# Fitting an antibody to a Kordia DUF4359 protein

The target is a DUF4359 domain-containing protein from Kordia, possibly a single domain of it: MRLILITIISLITFSVSAQSKDEIIKELESVLKKHCISTQLKNAEIYYNTEEKIFDFGTRYNLRTTKLTYEFAGTAQEPIHMLQFVRDEKPNSSTSFFFDTKKSVYRVLDLIYLLKKLE

The starting binder is an antibody Fv, with heavy and light variable domains: VH: EVQLVESGGGLVKPGGSLRLSCAASGFTVSKHEMHWVRQAPGKGLEWVSSIDPEHGNTYYADSVKGRFTISRDNSGNSLFLQMNSLRVEDTAVYYCARQEMKITDYGPEDVLDNWGQGTLVTVSS VL: QSVLTQTPSASGTPGQRVTISCSGSRSNIGDNNVYWFQQFPGAAPQLLIYRNDQRPSGVPARFSGSKSDTSASLAISGLRSEDEAHYYCAAWDDSLDGWVFGGGTKVTVL

This is the structural model for those sequences.
Amino acid sequence: MRLILITIISLITFSVSAQSKDEIIKELESVLKKHCISTQLKNAEIYYNTEEKIFDFGTRYNLRTTKLTYEFAGTAQEPIHMLQFVRDEKPNSSTSFFFDTKKSVYRVLDLIYLLKKLE
Amino acid sequence: EVQLVESGGGLVKPGGSLRLSCAASGFTVSKHEMHWVRQAPGKGLEWVSSIDPEHGNTYYADSVKGRFTISRDNSGNSLFLQMNSLRVEDTAVYYCARQEMKITDYGPEDVLDNWGQGTLVTVSS
Amino acid sequence: QSVLTQTPSASGTPGQRVTISCSGSRSNIGDNNVYWFQQFPGAAPQLLIYRNDQRPSGVPARFSGSKSDTSASLAISGLRSEDEAHYYCAAWDDSLDGWVFGGGTKVTVL
């Protein structure tokens, strides 16, 4: 119990120090590898175009025109946390990431926010 | 469109029990963190209890631990608070509230965005 | 008795600016985001400010929030008679594993 809390606190402090594009992307890939349940997306290589705000994990999303949504998609016995990328003008054109914890979804969203703030 | 309606409040003597219900519509209770928050007459808000969707873990304020039990019934889309060993200090309006993750261009945030109208519990001799 | 300490009342005339303070500790306001709720008499609380300074859709821009260290503020600029209500701050508390609230501030429009 206490060891899990210490680990969570350490992850939060490390996230505050991640400032460059390459450091943010490396942490995003690490969170996917550790917490993403989807086999195809778990090992995605992430690229980000700062000027155009294009987030690319094998499928390209313009973050200016993409809605991110969260839903708990599992059960108490099999928790599944869904993060969905939905194109504003093509809502049927979406990608769903599935995570084992809500905190990992929260962390991915924070890192995407940090990418969007880059100039 | 999201609605929460509490019921089951009333007058009870110290040491007694009550069961509060919260009927939800416009969303699925089991997919959200759900809360009970109370407000004593003329006083501020006090968080009482929560239940999360992940493992169904329950959390309680120290003032109610061992006496109150939060639960949910997915078939009825409802939240409950079983209150035992009631004390005069438990007199309050009891609200149920939904926790929602808001995702915006500045990041994610958990909020208590929808509340019911409350049900009054009076504990008196 | 409330974990967060608020000034119990504030007042102003229409058009004035009113500021409400909320004081906590590192385990709540210090390390966690602050929320503000508006409560009219006989009604449930309604979310007014989240993530320290963010307004939900439909909340007028005259409501603003801020946070510094272990304290938070809600300001109401251009005070209107319909702003007469109780205002509560709230935060998650890491040591209690739960939400904590202020005792509330009654805002009176003179």

The site spans the target's strand residues L68, T69, Y70, F72 and H81, loop residues A76, Q77, P79 and D100, and helical residues K102, Y106, L109, D110, Y113 and K116. Numbering runs sequentially along each chain, and binder residues are marked heavy or light. All structures and outcomes are inferred from computer predictions, not measured. Each design is built from, and compared with, the best so far, called the template.

## The heavy-chain loops

The starting antibody has no reliable placement on the target, so its contacts cannot be assigned. Design 1 makes heavy S30V, H55Y, Y106T and G107L, across all three heavy loops. It ranks lower and also lacks a reliable placement.

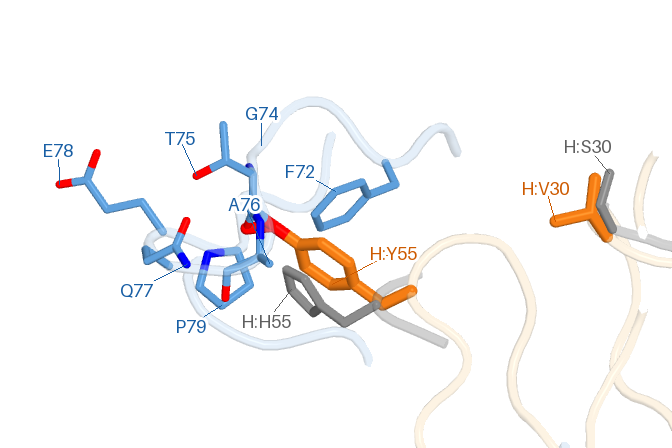
Heavy H55Y and S30V near target F72 and G74 to P79, with the old binder laid onto the new pose, old side chains gray, new ones orange and target residues blue. Throughout, dashed lines are the polar contacts of just the one model drawn; the description keeps to bonds found in a majority of the models.

Design 2 reverses a charge and removes a hydroxyl in CDR-H3, through heavy D105K and Y106F. The pair is predicted to diminish binding, and the pose stays uncertain.

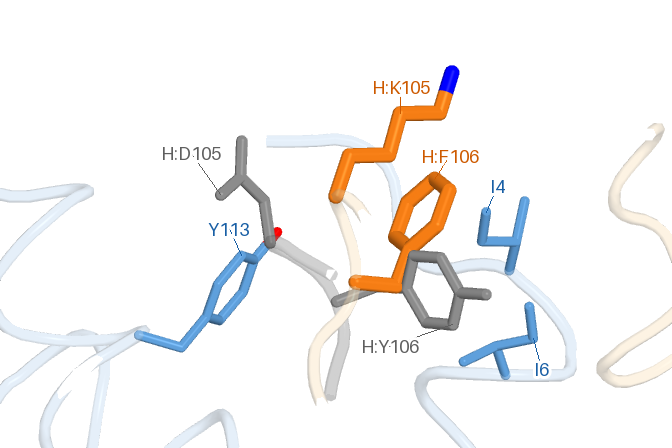
Heavy D105K and Y106F with target I4, I6 and Y113, the old binder laid onto the new pose.

Design 3 combines heavy H55M, I103W, Y106M and P108N. The calculation disfavors it, with no dependable structure to suggest which change is responsible.

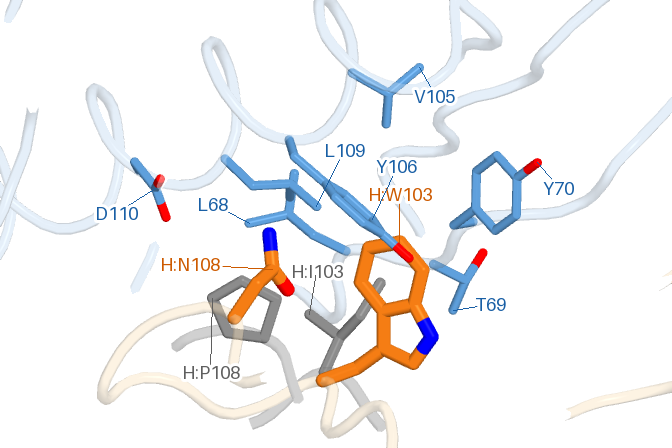
Heavy I103W and P108N near target L68, T69, Y70, Y106 and L109.

Design 4 replaces neighboring acids through heavy E109R and D110F. The predicted effect is negative. Lost negative charge may matter, but the placement remains unresolved.

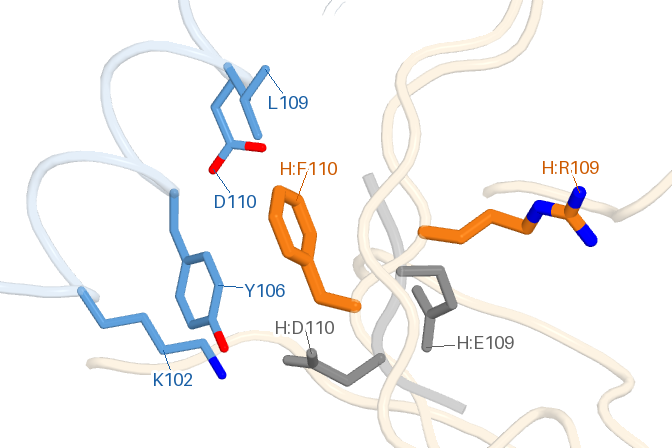
Heavy E109R and D110F with target K102, Y106, L109 and D110.

Design 5 trades an acid for a hydrophobic side chain with heavy D105L. It ranks lower, again without a settled pose. Together with design 2, this suggests that an acid suits the position.

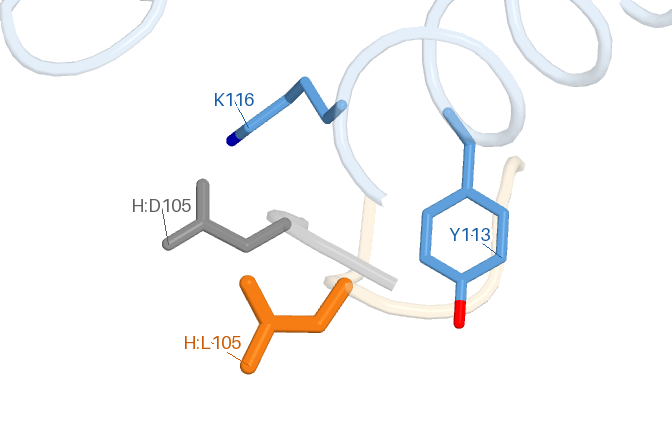
Heavy D105L with target Y113 and K116.

Design 6 trades a small polar side chain for an acid with heavy T104D. This is predicted to boost binding greatly, and it becomes the template. The antibody now has a credible pose, yet heavy D104 makes no consistent target contact, so direct interactions do not explain the gain. Aspartate may influence the loop's shape or complement the target's lysines from a distance.

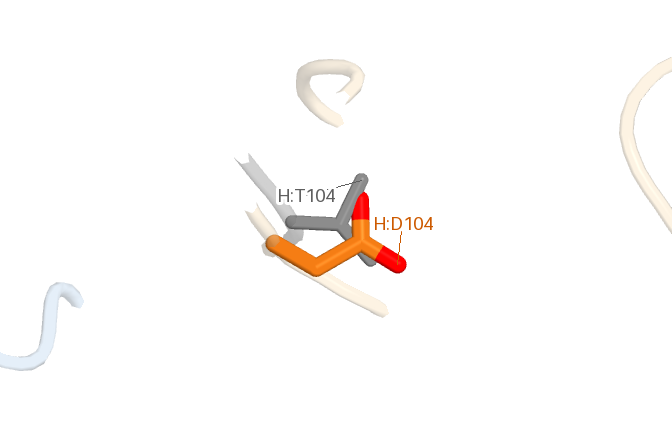
Heavy T104D, with no target residue close enough to draw.

## The target's helical face and neighboring strands

Design 7 makes heavy Y106L, where the tyrosine only grazes target Y113. The change is predicted to be tolerated, without benefit, and is not kept. Leucine grazes the same residue, while heavy E54 loses its packing against target F72. The aromatic ring appears dispensable at this peripheral position.

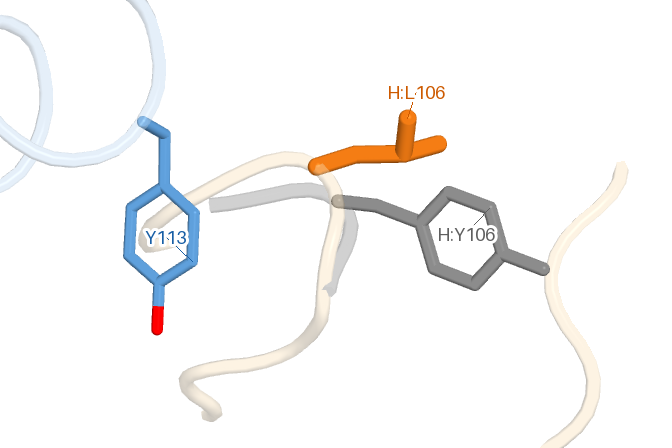
Heavy Y106L beside target Y113.

Design 8 makes heavy P53I in CDR-H2, where proline rests against target F72. It ranks about the same, and the template stays. Isoleucine keeps that contact, but the pose shifts. Heavy E33 gains a salt bridge to target K102, and heavy E54 leaves target F72 and P79 to pack against H81 and hydrogen-bond to the K102 backbone. Heavy H55 loses its backbone-to-backbone hydrogen bond with target A76. The gains and losses plausibly cancel.

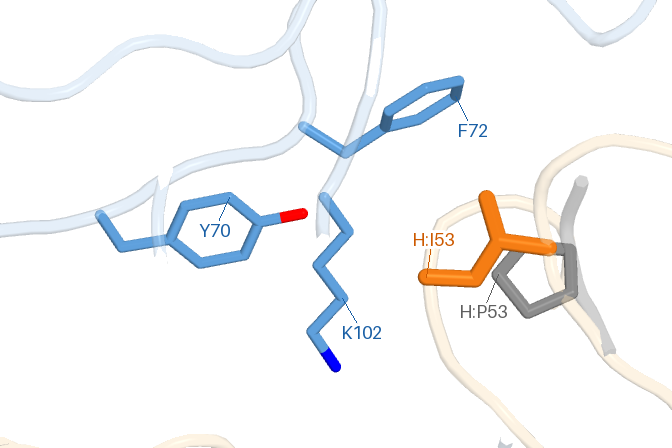
Heavy P53I with target Y70, F72 and K102, the old binder laid onto the new pose.

Design 9 combines heavy K31W, M101E, I103Y and P108Y. In the template, heavy K31 forms a salt bridge with target E71 and lies against F72. Heavy M101 nestles against target Y70, K102 and Y106; heavy I103 against target L68, T69 and L109; and heavy P108 against target Y106 and L109. The set is predicted to be severely damaging, and no reliable pose survives. A charge and bulky rings probably disrupt a closely fitted, largely hydrophobic patch, though no single change can be blamed.

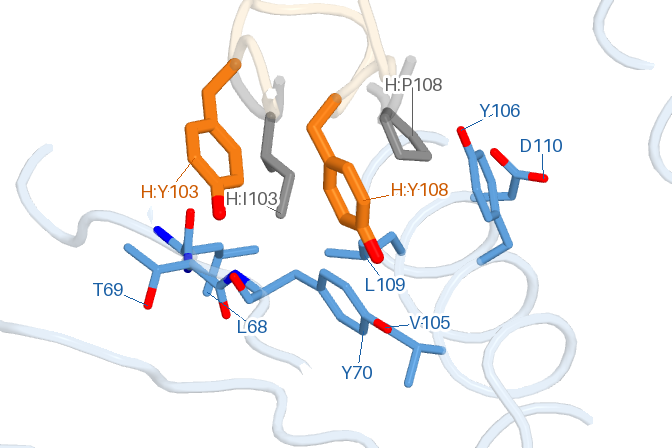
Heavy I103Y and P108Y laid onto the template's pose, near target L68, T69, Y70, Y106 and L109.

Design 10 makes only heavy M101L, at the contact with target Y70, K102 and Y106. It ranks far lower, and the placement becomes uncertain. Since leucine is also hydrophobic, shape is the likely issue: flexible, unbranched methionine may fit where a shorter, branched side chain cannot.

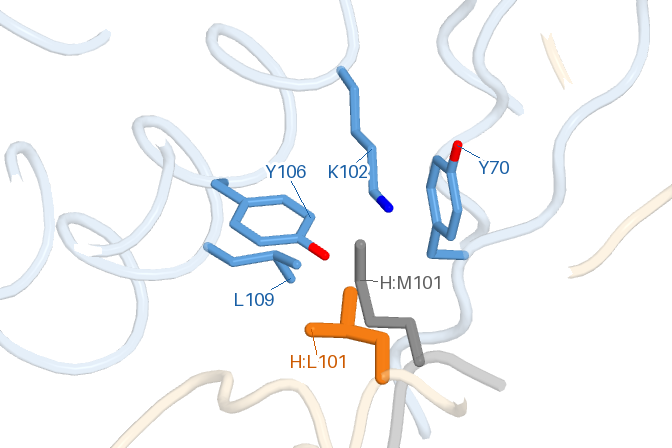
Heavy M101L with target Y70, K102, Y106 and L109.

## CDR-H2 and the surrounding loops

Design 11 makes heavy P53Y, again replacing the proline against target F72. It is disfavored by the calculation. Tyrosine hydrogen-bonds to target Y70 and K102 and presses against F72, H81 and K102. The pose shifts, moving heavy E54's packing from target F72 to H81 and breaking the bond between the backbones of heavy H55 and target A76. Design 8 loses that bond without penalty, so the cost may instead come from accommodating the large ring. Extra contacts do not guarantee a better fit.

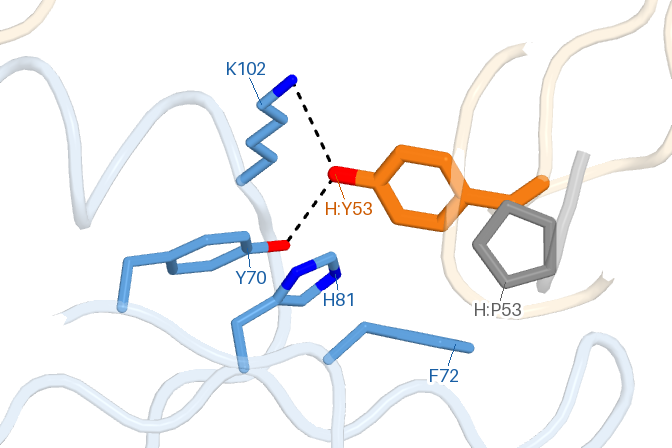
Heavy P53Y with target Y70, F72, H81 and K102.

Design 12 pairs heavy E54D with Y106V. The glutamate lies against target F72 and P79 and hydrogen-bonds to H81, while the tyrosine brushes target Y113. The pair is predicted to be advantageous and is carried forward. Aspartate retains just the hydrogen bond, and valine still brushes target Y113. That target residue now gains packing from heavy I103 and a hydrogen bond from the heavy D104 backbone, although heavy D105 loses its salt bridge to target K116. CDR-H3 may sit more snugly, but neither change can take sole credit.

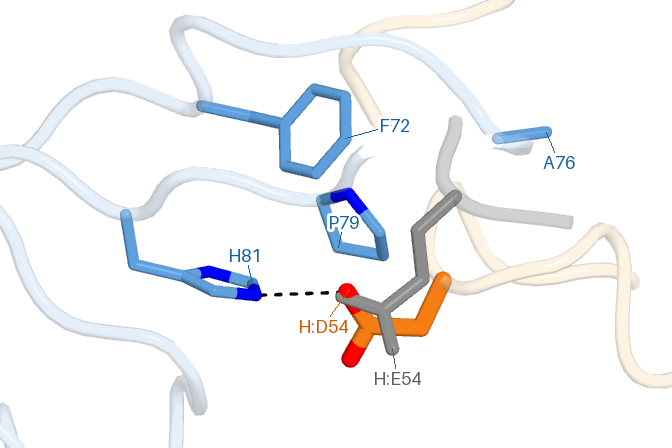
Heavy E54D with target F72, A76, P79 and H81.

Design 13 makes heavy E33R, D54N and I103T, plus light D31A. Heavy E33 and light D31 have marginal contacts with target M1 and T7, respectively. Heavy D54 hydrogen-bonds to target H81, and heavy I103 sits against target L68, T69, L109 and Y113. The predicted effect is strongly negative, leaving no trustworthy pose. Threonine may weaken the hydrophobic packing, and arginine may repel target K102, but their effects cannot be separated from the rest.

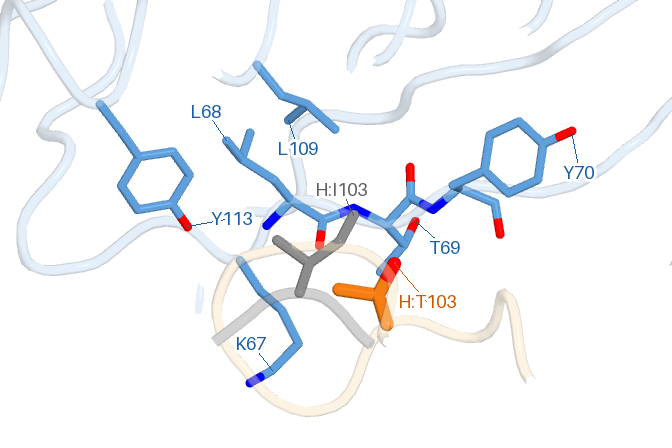
Heavy I103T laid onto the template's pose, near target L68, T69, L109 and Y113.

## The rim of the interface

Design 14 combines heavy S50K, D52E, G56D and D105E. Heavy S50 and D52 have no persistent target contacts, heavy G56 skims target A76, and heavy D105 skims target Y113 and K116. The design ranks higher and becomes the template. Contacts at the changed positions stay as they were, but heavy E33 gains a salt bridge with target K102, and heavy D54 now packs against target P79. The benefit seems indirect, perhaps through loop positioning, and belongs to the set as a whole.

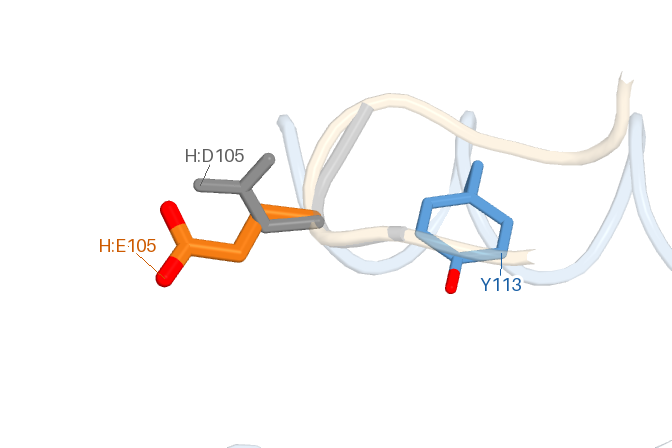
Heavy D105E beside target Y113.

Design 15 makes heavy V106L, where valine lightly touches target Y113. Predicted binding is essentially unchanged, so valine stays. Leucine makes the same glancing contact, consistent with design 7.

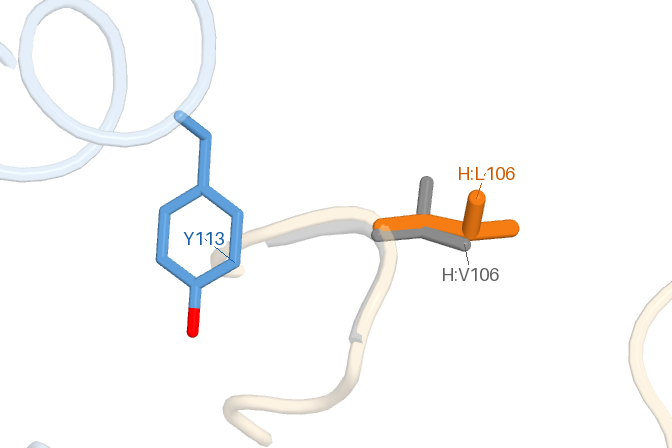
Heavy V106L beside target Y113.

Design 16 makes light P56I in CDR-L2, at a proline with no stable target contact. The predicted effect is neutral, and the change is not kept. Isoleucine does not engage the target either, which probably explains the indifference.

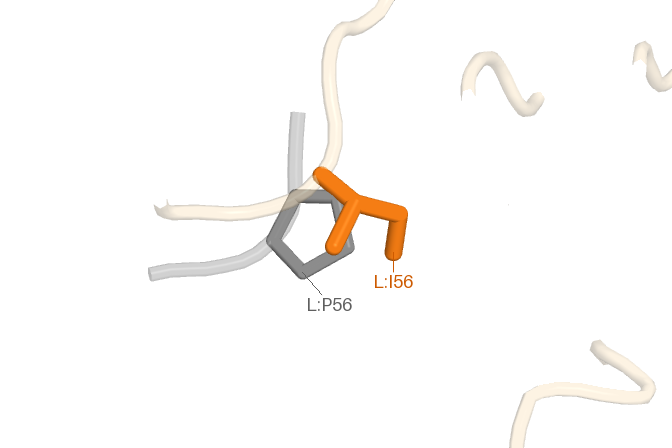
Light P56I, with no target residue close enough to draw.

## The whole interface

Design 14 is the best overall, ranking far higher than the start, with a confidently predicted interface. It carries heavy S50K, D52E, E54D, G56D, T104D, D105E and Y106V: VH: EVQLVESGGGLVKPGGSLRLSCAASGFTVSKHEMHWVRQAPGKGLEWVSKIEPDHDNTYYADSVKGRFTISRDNSGNSLFLQMNSLRVEDTAVYYCARQEMKIDEVGPEDVLDNWGQGTLVTVSS VL: QSVLTQTPSASGTPGQRVTISCSGSRSNIGDNNVYWFQQFPGAAPQLLIYRNDQRPSGVPARFSGSKSDTSASLAISGLRSEDEAHYYCAAWDDSLDGWVFGGGTKVTVL

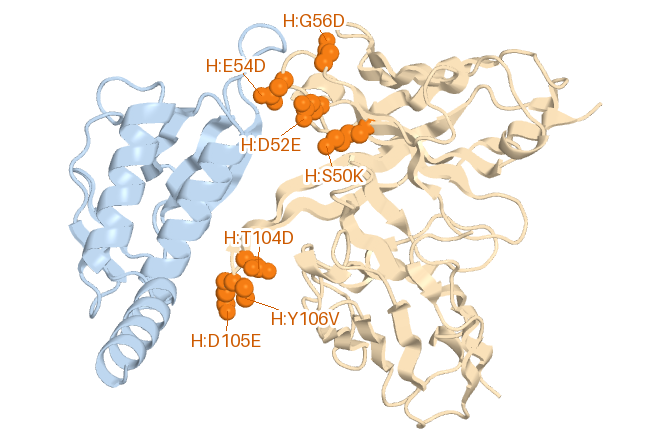
The final complex, with the target pale blue, the binder pale orange and side chains that differ from the start as orange spheres.

The predictions favor a heavy-chain interface centered on closely fitted hydrophobic side chains in CDR-H3. Heavy M101, I103 and P108 cover the target patch around L68, Y70, Y106 and L109, and the evidence for a specific side chain is clearest for the methionine. Acids border this patch: heavy E33 and D110 form salt bridges with target K102, and heavy D110 also hydrogen-bonds to target Y106. Aspartate at heavy 104 is strongly favored even though its bond to target Y113 uses the backbone, and an acid appears preferable at heavy 105.

Alongside, heavy K31 and P53 rest against target F72, heavy D54 hydrogen-bonds to target H81, and heavy H55 bonds to the target A76 backbone. Proline or isoleucine suits heavy 53, whereas tyrosine is disfavored. The predictions also argue against leucine at heavy 101, and against combinations that strip acids from CDR-H3 or put bulky or polar groups into its hydrophobic contacts. The hydrophobic swaps tried alone at heavy 106 and light 56 make little predicted difference.